# A nanobody against a DUF3168 protein from Armatimonadota

The target was a DUF3168 domain-containing protein from Armatimonadota, and the sequence used may represent just one domain of it.

Target sequence: MPVETLAAARWLYNVLTTDSQLAALCGSRVFQYRVPASEAFPVVVFQMQAASLDLRADNRRVASKASYACKAIRKGNDFVSLAPIARRIDALLEMQSGTNQDGVVATCTRDFPLEYLERTDEGDDYAHLGGVYRLLIVGA

The site comprised helical residues (Tyr13, Thr17, Thr18, Ser20, Ala23 and Ala24), a piece of strand (Val30 and Phe31) and loop residues (Asp19, Gly27 to Arg29, Pro36 and Glu39 to Phe41). The binder was a nanobody, a single antibody domain with three variable loops, CDR1 to CDR3, on a conserved framework. Residues are numbered sequentially along each chain rather than by an antibody convention.

Starting nanobody: EVQLVESGGGVVQPGGSLRLSCVASRISFEYYRMAWYRQTPGNQRDWLATITSDGITVYADSVKGRFTVSRDNAKNTVYLQMNSLRPEDTALYYCRDADNGYWGQGTLVTVSS

Folding the sequences together gives this model.
């Protein structure tokens, strides 16, 4: 796994798990990729959608872009109750930056909103609300 | 098998203090976010406090200023110091590995005169 994706994942994890307002809204149920079985809702999930490497022409610096879906999920068709969680995620991520031991997130910007209803094979509905965020990453 | 074992629960008078402990076996706490929850009969488990692997803490408003979460990674242990206890704090208290989704069995705290 490239070092740049570790910096993005670590920054997102730290931002989304250390905010007391978000924790109160979702019961500290923040996960990367997979939600544990039988988990209570609502939850927050973040997961990488895509990544690319921007090579430097003058051989000075390598920067990468990563796109992450960052969203709140609950059972049923209830997007309205998810709105406060999605707004807090956006407030924490939009136009933000940070440094960690794996690198620098130079910018984080929402490319587009996410809103959709998932139906499982068992016929259960899950509402998803959030955004796809593009992170510009410079390695440590 | 992964086990999280809470201890330190008991009966205490209002205004009293207790310190809960949670010890893990077969998983190292040092890499993971740990959390405390509580549950009363007929209700969902309520989140109380979280401590990250780096030691950053966050608290629910209902316990902020009264409860303190801490960790000792060398002992693979997380603590919840509960001060100024009230009758509404009576509950079964759970430790959780919040990253991997493991739960302890719980320890009972009763606050009554």
């Amino acid at each position: 796994m490239p070092v740049e994706t570790l910096a993005a994942a670590r920054w997102l994890y730290n931002v989304l798990t250390t905010d007391s307002q978000l924790a109160a809204l979702c019961g500290s149920r923040v996960f990367q990729y997979r939600v544990p079985a039988s988990e209570a809702f609502p939850v927050v999930v973040f997961q990488m959608q895509a990544a690319s490497l921007d090579l430097r022409a003058d051989n000075r610096r390598v920067a990468s872009k990563a796109s992450y879906a960052c969203k709140a999920i609950r059972k049923g068709n209830d997007f309205v109750s998810l709105a406060p969680i999605a707004r807090r995620i956006d407030a924490l991520l939009e136009m933000q930056s940070g440094t960690n031991q794996d690198g620098v997130v130079a910018t984080c910007t929402r490319d587009f909103p996410l809103e959709y209803l998932e139906r499982t094979d068992e016929g259960d509905d899950y509402a998803h609300l959030g955004g796809v965020y593009r992170l510009l990453i410079v390695g440590a | 098998e992964v086990q999280l074992v809470e201890s330190g629960g008991g009966v205490v008078q209002p205004g009293g203090s207790l310190r809960l402990s949670c010890v893990a076996s077969r998983i190292s706490f040092e890499y993971y976010r740990m959390a405390w929850y509580r549950q009363t009969p007929g209700n969902q488990r309520d989140w109380l406090a979280t401590i990250t692997s780096d030691g950053i803490t966050v608290y629910a408003d209902s316990v902020k200023g009264r409860f303190t979460v801490s960790r000792d990674n060398a002992k693979n242990t997380v603590y919840l110091q509960m001060n100024s206890l009230r009758p509404e704090d009576t509950a079964l208290y759970y430790c959780r590995d919040a990253d991997n989704g493991y739960w302890g069995q719980g320890t009972l705290v009763t606050v009554s005169s």

In the starting model, the nanobody's Arg33, Tyr37 and Thr50 formed hydrogen bonds along the target's Gly27 to Val30 segment. Its Trp47, Ile56 and Val58 rested against the adjoining helical surface, while its Arg96 and Asp99 reached the target's Glu39 and Tyr13, respectively.

All structures and binding outcomes described here were predicted by computation, and none was measured. In each round, a script made one or more substitutions in the template, meaning the leading design at that point, and the variant was compared with it.

## CDR1 and the edge of CDR3

Round 1 made the substitution S28D in the nanobody's CDR1, and the modelled interface improved. Neither the serine nor the aspartate kept up any contact with the target. A new negative charge might influence the loop's shape or the overall electrostatics, but the contacts gave no explanation. Asp28 entered the template.

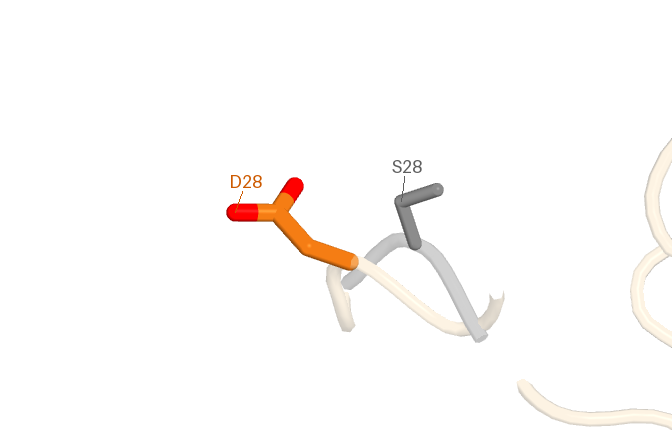
S28D, with no target residue near enough to draw; in the close-ups, the old side chain is gray, the new one orange and target residues blue. These views use one predicted model apiece and draw its polar contacts as dashes; the description keeps to bonds found in a majority of the models.

In round 2, R33N, also in CDR1, was predicted to be severely damaging. Arg33 had lain against the target's Thr17 and hydrogen-bonded to the backbone of its Ser28 and Val30, as well as to the Ser28 side chain. With asparagine, the nanobody could not be placed reliably. Asparagine also donates hydrogen bonds, but it probably lacked the reach and the broad donor group that let arginine span these partners. The template kept Arg33.

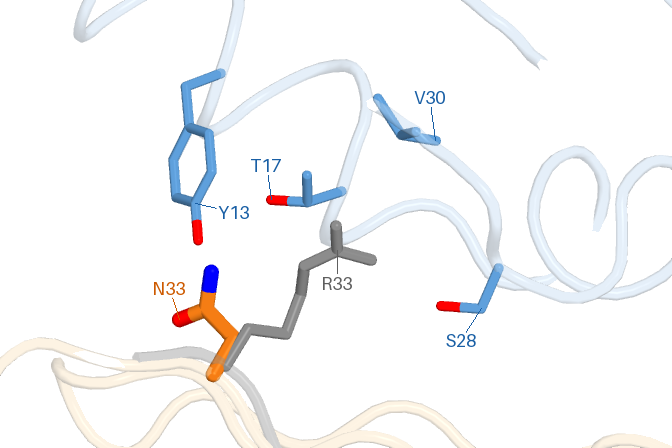
R33N, overlaid on the earlier design's pose, with target Tyr13, Thr17, Ser28 and Val30.

With N100Y in CDR3, in round 3, the modelled interface deteriorated sharply. Tyrosine, like the asparagine before it, only grazed the target's Pro36, so its large ring added no useful packing. Meanwhile, the nanobody's Arg96 came close to the target's Arg29. Repulsion between these positive charges may have contributed, and the variant was dropped.

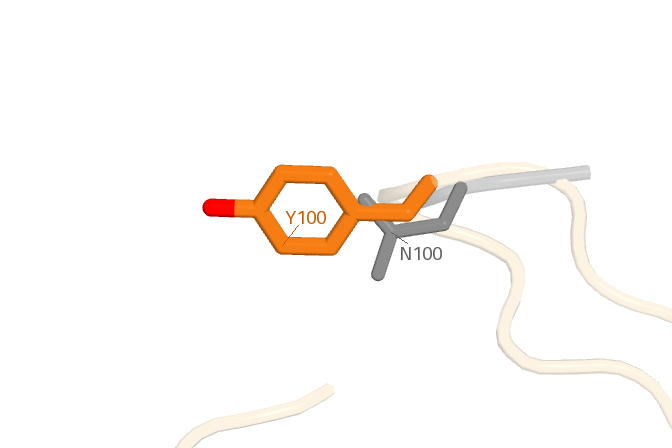
N100Y, with no target residue close enough to appear.

## The helical surface and its neighbours

V58I, at the CDR2 end of the interface, was predicted to be advantageous in round 4. Isoleucine sat against the target's Thr18 and Ser20, just as valine had. It retains valine's branching while adding a carbon, so it plausibly filled the same space more snugly. Ile58 joined Asp28 in the template.

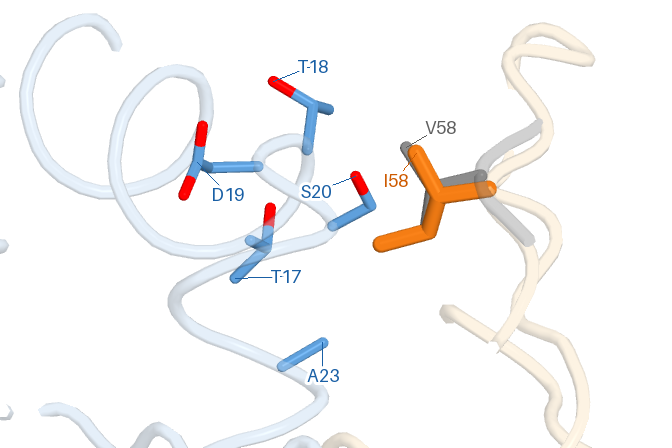
V58I beside target Thr17, Thr18, Asp19, Ser20 and Ala23.

Round 5 introduced D99L in CDR3, and the modelled interface deteriorated badly. Asp99 had both nestled against the target's Tyr13 and hydrogen-bonded to it, whereas the leucine variant yielded no trustworthy binding arrangement. Leucine is roughly similar in shape but cannot accept a hydrogen bond from a tyrosine hydroxyl, which suggested that shape alone was insufficient. Asp99 stayed.

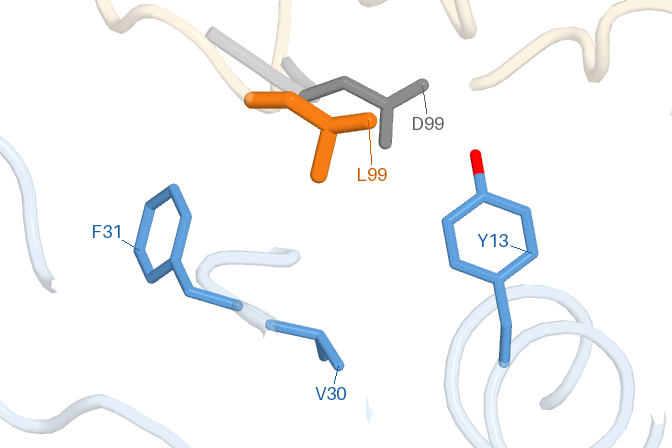
D99L, superimposed on the earlier design's pose, with target Tyr13, Val30 and Phe31.

The substitution in round 6, R33Y, was predicted to be highly damaging. The placement of the nanobody became too uncertain to interpret. Tyrosine offered bulk, but a rigid ring with one hydroxyl seemed a poor stand-in for a flexible, charged side chain that had bridged the target's Ser28 and Val30. The template was unchanged.

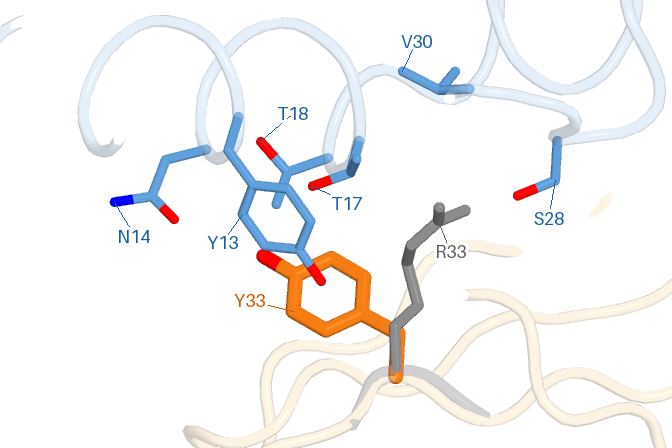
R33Y, laid onto the earlier design's pose, with target Tyr13, Asn14, Thr17, Thr18, Ser28 and Val30.

Round 7 combined I58N with R96H in CDR3, and the modelled interface deteriorated. Where Ile58 had made nonpolar contact with the target's Thr18 and Ser20, asparagine hydrogen-bonded to their backbone and touched Ser20 and Ala23. His96 kept a hydrogen bond to the target's Glu39 in place of arginine's salt bridge.

The effects spread further. The nanobody's Arg33 gained a hydrogen bond to the target's Tyr13, its Thr50 settled against Ser28, and its Gly101 backbone bonded to Ser38. However, Arg33 lost its bond to the target's Ser28 side chain, Tyr37 its bond to the Gly27 backbone, and Trp47 its contact with Ala24. The new interactions apparently did not repay the losses, although neither substitution could be blamed individually. Both were discarded.

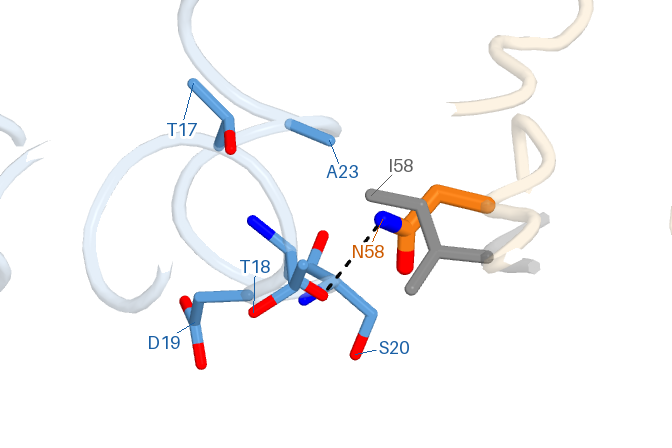
I58N with target Thr17, Thr18, Asp19, Ser20 and Ala23.

I56N, in round 8, was predicted to be tolerated, with essentially no change. Ile56 in CDR2 had leaned on the target's Thr18, and asparagine merely brushed it, implying that this contact contributed little. With nothing gained, the template retained isoleucine.

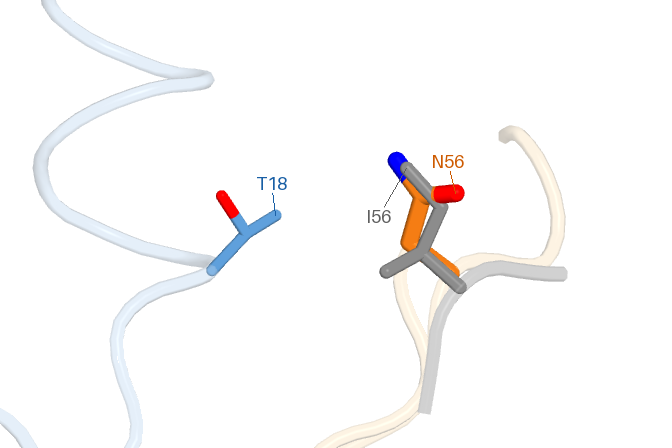
I56N next to target Thr18.

## Polar contacts around the target's Ser28 and Tyr13

In round 9, the modelled interface deteriorated steeply with R33L. No dependable complex emerged. Leucine could in principle mimic the hydrocarbon part of arginine against the target's Thr17, but its side chain could supply none of the hydrogen bonds to Ser28 and Val30. Polar, aromatic and aliphatic replacements had now all fared alike, pointing to arginine's combination of length, charge and donors. Arg33 was kept.

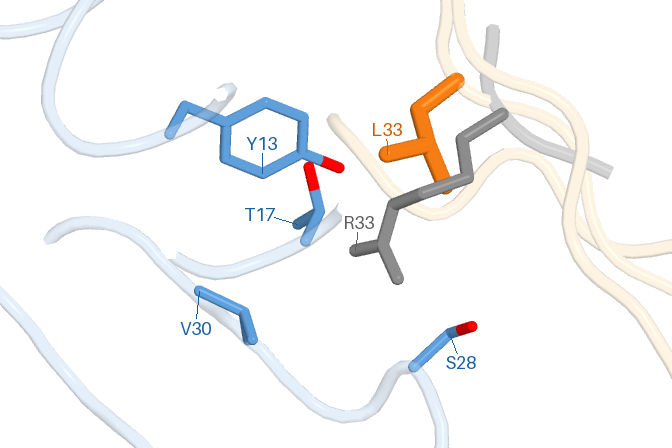
R33L among target Tyr13, Thr17, Ser28 and Val30.

Round 10 paired D28T with D99E, a combination predicted to be strongly damaging. The nanobody's position 28 remained out of steady contact, and Glu99 reproduced both the hydrogen bond and the packing of aspartate against the target's Tyr13. The contacts therefore did not account for the decline. The longer glutamate may have fitted less comfortably, or the benefit of Asp28 may have been forfeited, but the two could not be separated. Neither was adopted.

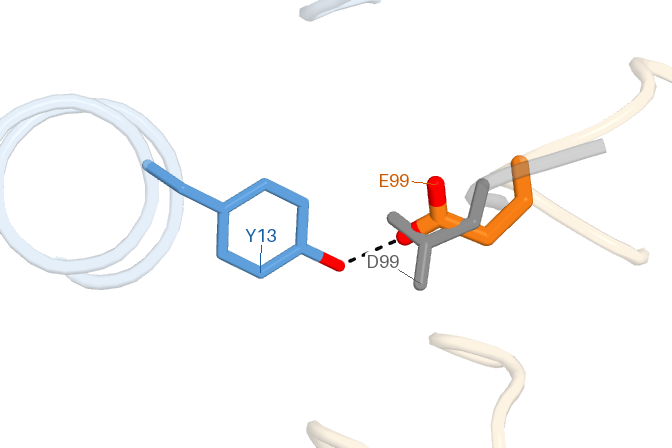
D99E beside target Tyr13.

When round 11 tested D99S, the modelled interface deteriorated greatly. Serine only skimmed the target's Tyr13 and Phe31, and the hydrogen bond to Tyr13 disappeared. Although polar, serine is shorter than aspartate and uncharged, so polarity alone did not seem to suffice. The template kept Asp99.

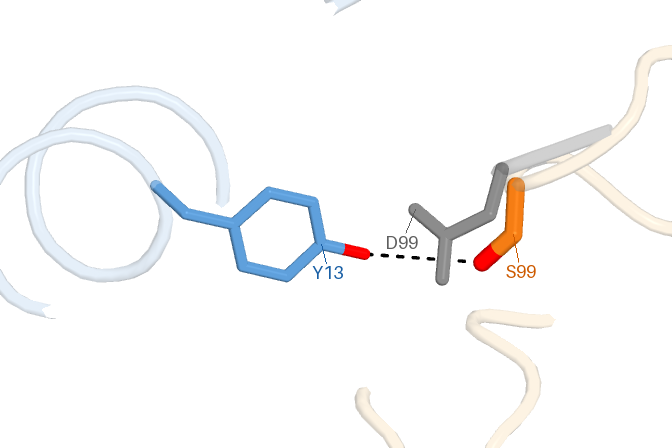
D99S with target Tyr13.

I56M together with D99S, in round 12, was predicted to be very damaging. The nanobody had no credible placement, so the former contacts with the target's Thr18 and Tyr13 could not be assessed. Because D99S had already caused a large decline alone, the result said little about methionine at position 56. The pair was set aside.

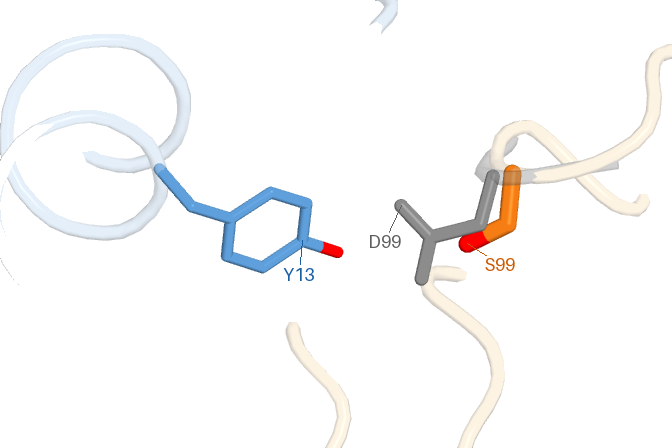
D99S, from the double variant, near target Tyr13.

## The rim and the approach to the Gly27 loop

Round 13 brought Y32K in CDR1 and N100V in CDR3, and the modelled interface improved. Neither tyrosine nor lysine at position 32 engaged the target consistently, and Val100 passed as lightly over the target's Pro36 as asparagine had. An effect on loop conformation or surface charge was conceivable, but the contacts revealed no cause, and credit belonged only to the pair. Both passed into the template.

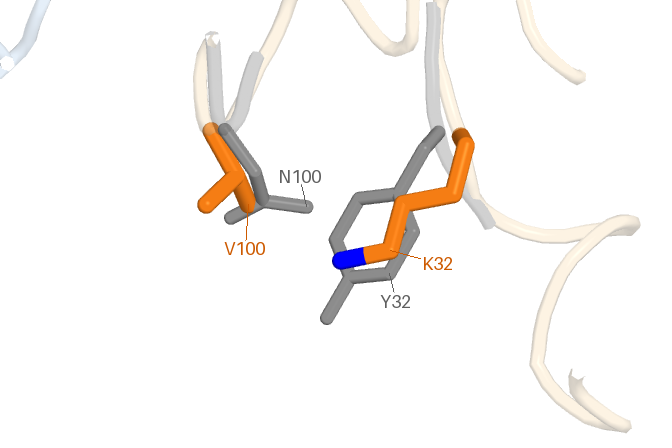
N100V and Y32K, with no target residue within drawing range.

A98Y, in CDR3, was predicted to be severely damaging in round 14. Ala98 had made only glancing contact with the target's Val30 and Phe31. Tyrosine hydrogen-bonded to the backbone of the target's Gly27 and pressed against its Ser28, Arg29 and Phe31. At the same time, the nanobody lost the Arg33 bond to the Ser28 side chain, the Trp47 contact with Ser28 and the Asp99 bond to Tyr13. The ring appeared to win its own contacts by displacing more valuable ones, and alanine remained.

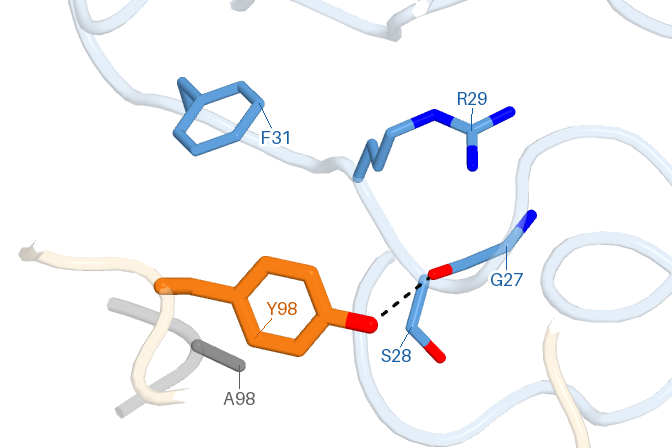
A98Y with target Gly27, Ser28, Arg29 and Phe31.

Round 15 placed T50Y in CDR2, and the modelled interface deteriorated drastically. Thr50 had hydrogen-bonded to the target's Ser28, whereas the tyrosine variant could not be positioned with confidence. Tyrosine also carries a hydroxyl, but much farther from the backbone, and its ring probably crowded a region already shared by the nanobody's Arg33 and Trp47. Thr50 was retained.

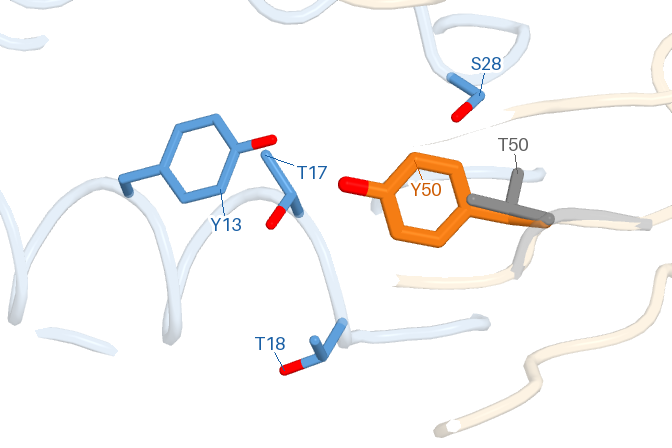
T50Y, overlaid on the earlier design's pose, with target Tyr13, Thr17, Thr18 and Ser28.

In round 16, D99L was tried on the template that now carried Lys32 and Val100, and it was predicted to be heavily damaging. Once again, removing the carboxylate that engaged the target's Tyr13 left no reliable complex. The intervening substitutions had evidently not compensated for its loss, and Asp99 stayed.

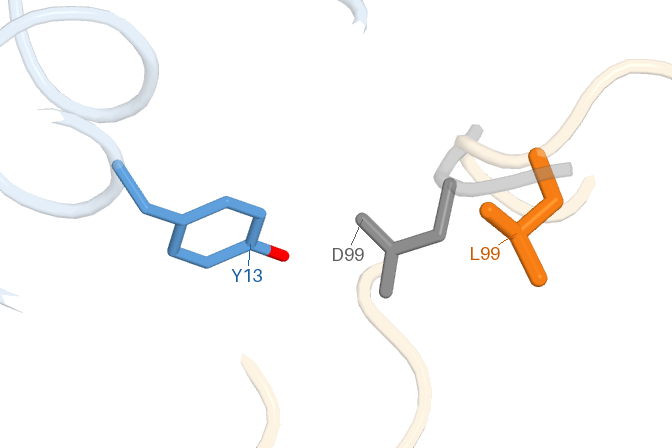
D99L, superimposed on the earlier design's pose, with target Tyr13.

## The interface as a whole

The best design was the template from round 13, carrying S28D, Y32K, V58I and N100V. It was predicted to be far better than the starting nanobody, and its interface was modelled with confidence.

Final nanobody: EVQLVESGGGVVQPGGSLRLSCVASRIDFEYKRMAWYRQTPGNQRDWLATITSDGITIYADSVKGRFTVSRDNAKNTVYLQMNSLRPEDTALYYCRDADVGYWGQGTLVTVSS

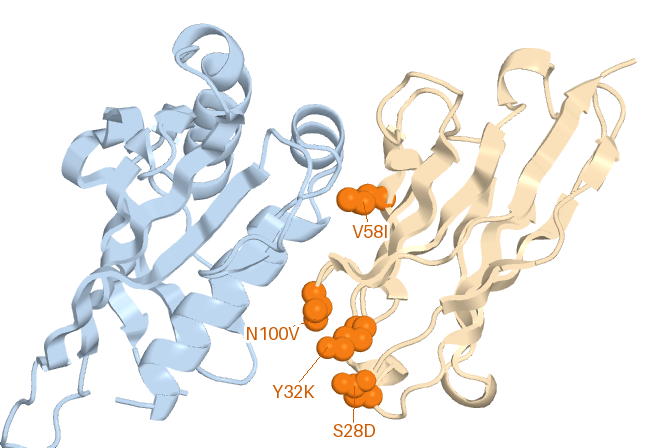
The final complex, with the target pale blue, the nanobody pale orange and side chains that differ from the start shown as orange spheres.

The predictions favored keeping the original polar core: a long, charged arginine at nanobody position 33 to bridge the target's Ser28 and Val30, a compact threonine at 50 to bond to Ser28, and aspartate at 99 to meet Tyr13. The nanobody's Tyr37, Trp47 and Arg96 also carried the modelled interface, through a backbone hydrogen bond, aromatic packing and a salt bridge, though none was varied on its own.

Against the target's Thr18 and Ser20, the predictions preferred isoleucine to valine at position 58, while position 56 also accepted asparagine. At the rim they favored Asp28 and the pairing of Lys32 with Val100, for reasons the contacts left open. They argued against tyrosine at positions 50, 98 and 100, against replacing Arg33 or Asp99, and against gaining new contacts at the expense of the existing hydrogen bonds to the target's Ser28 and Tyr13.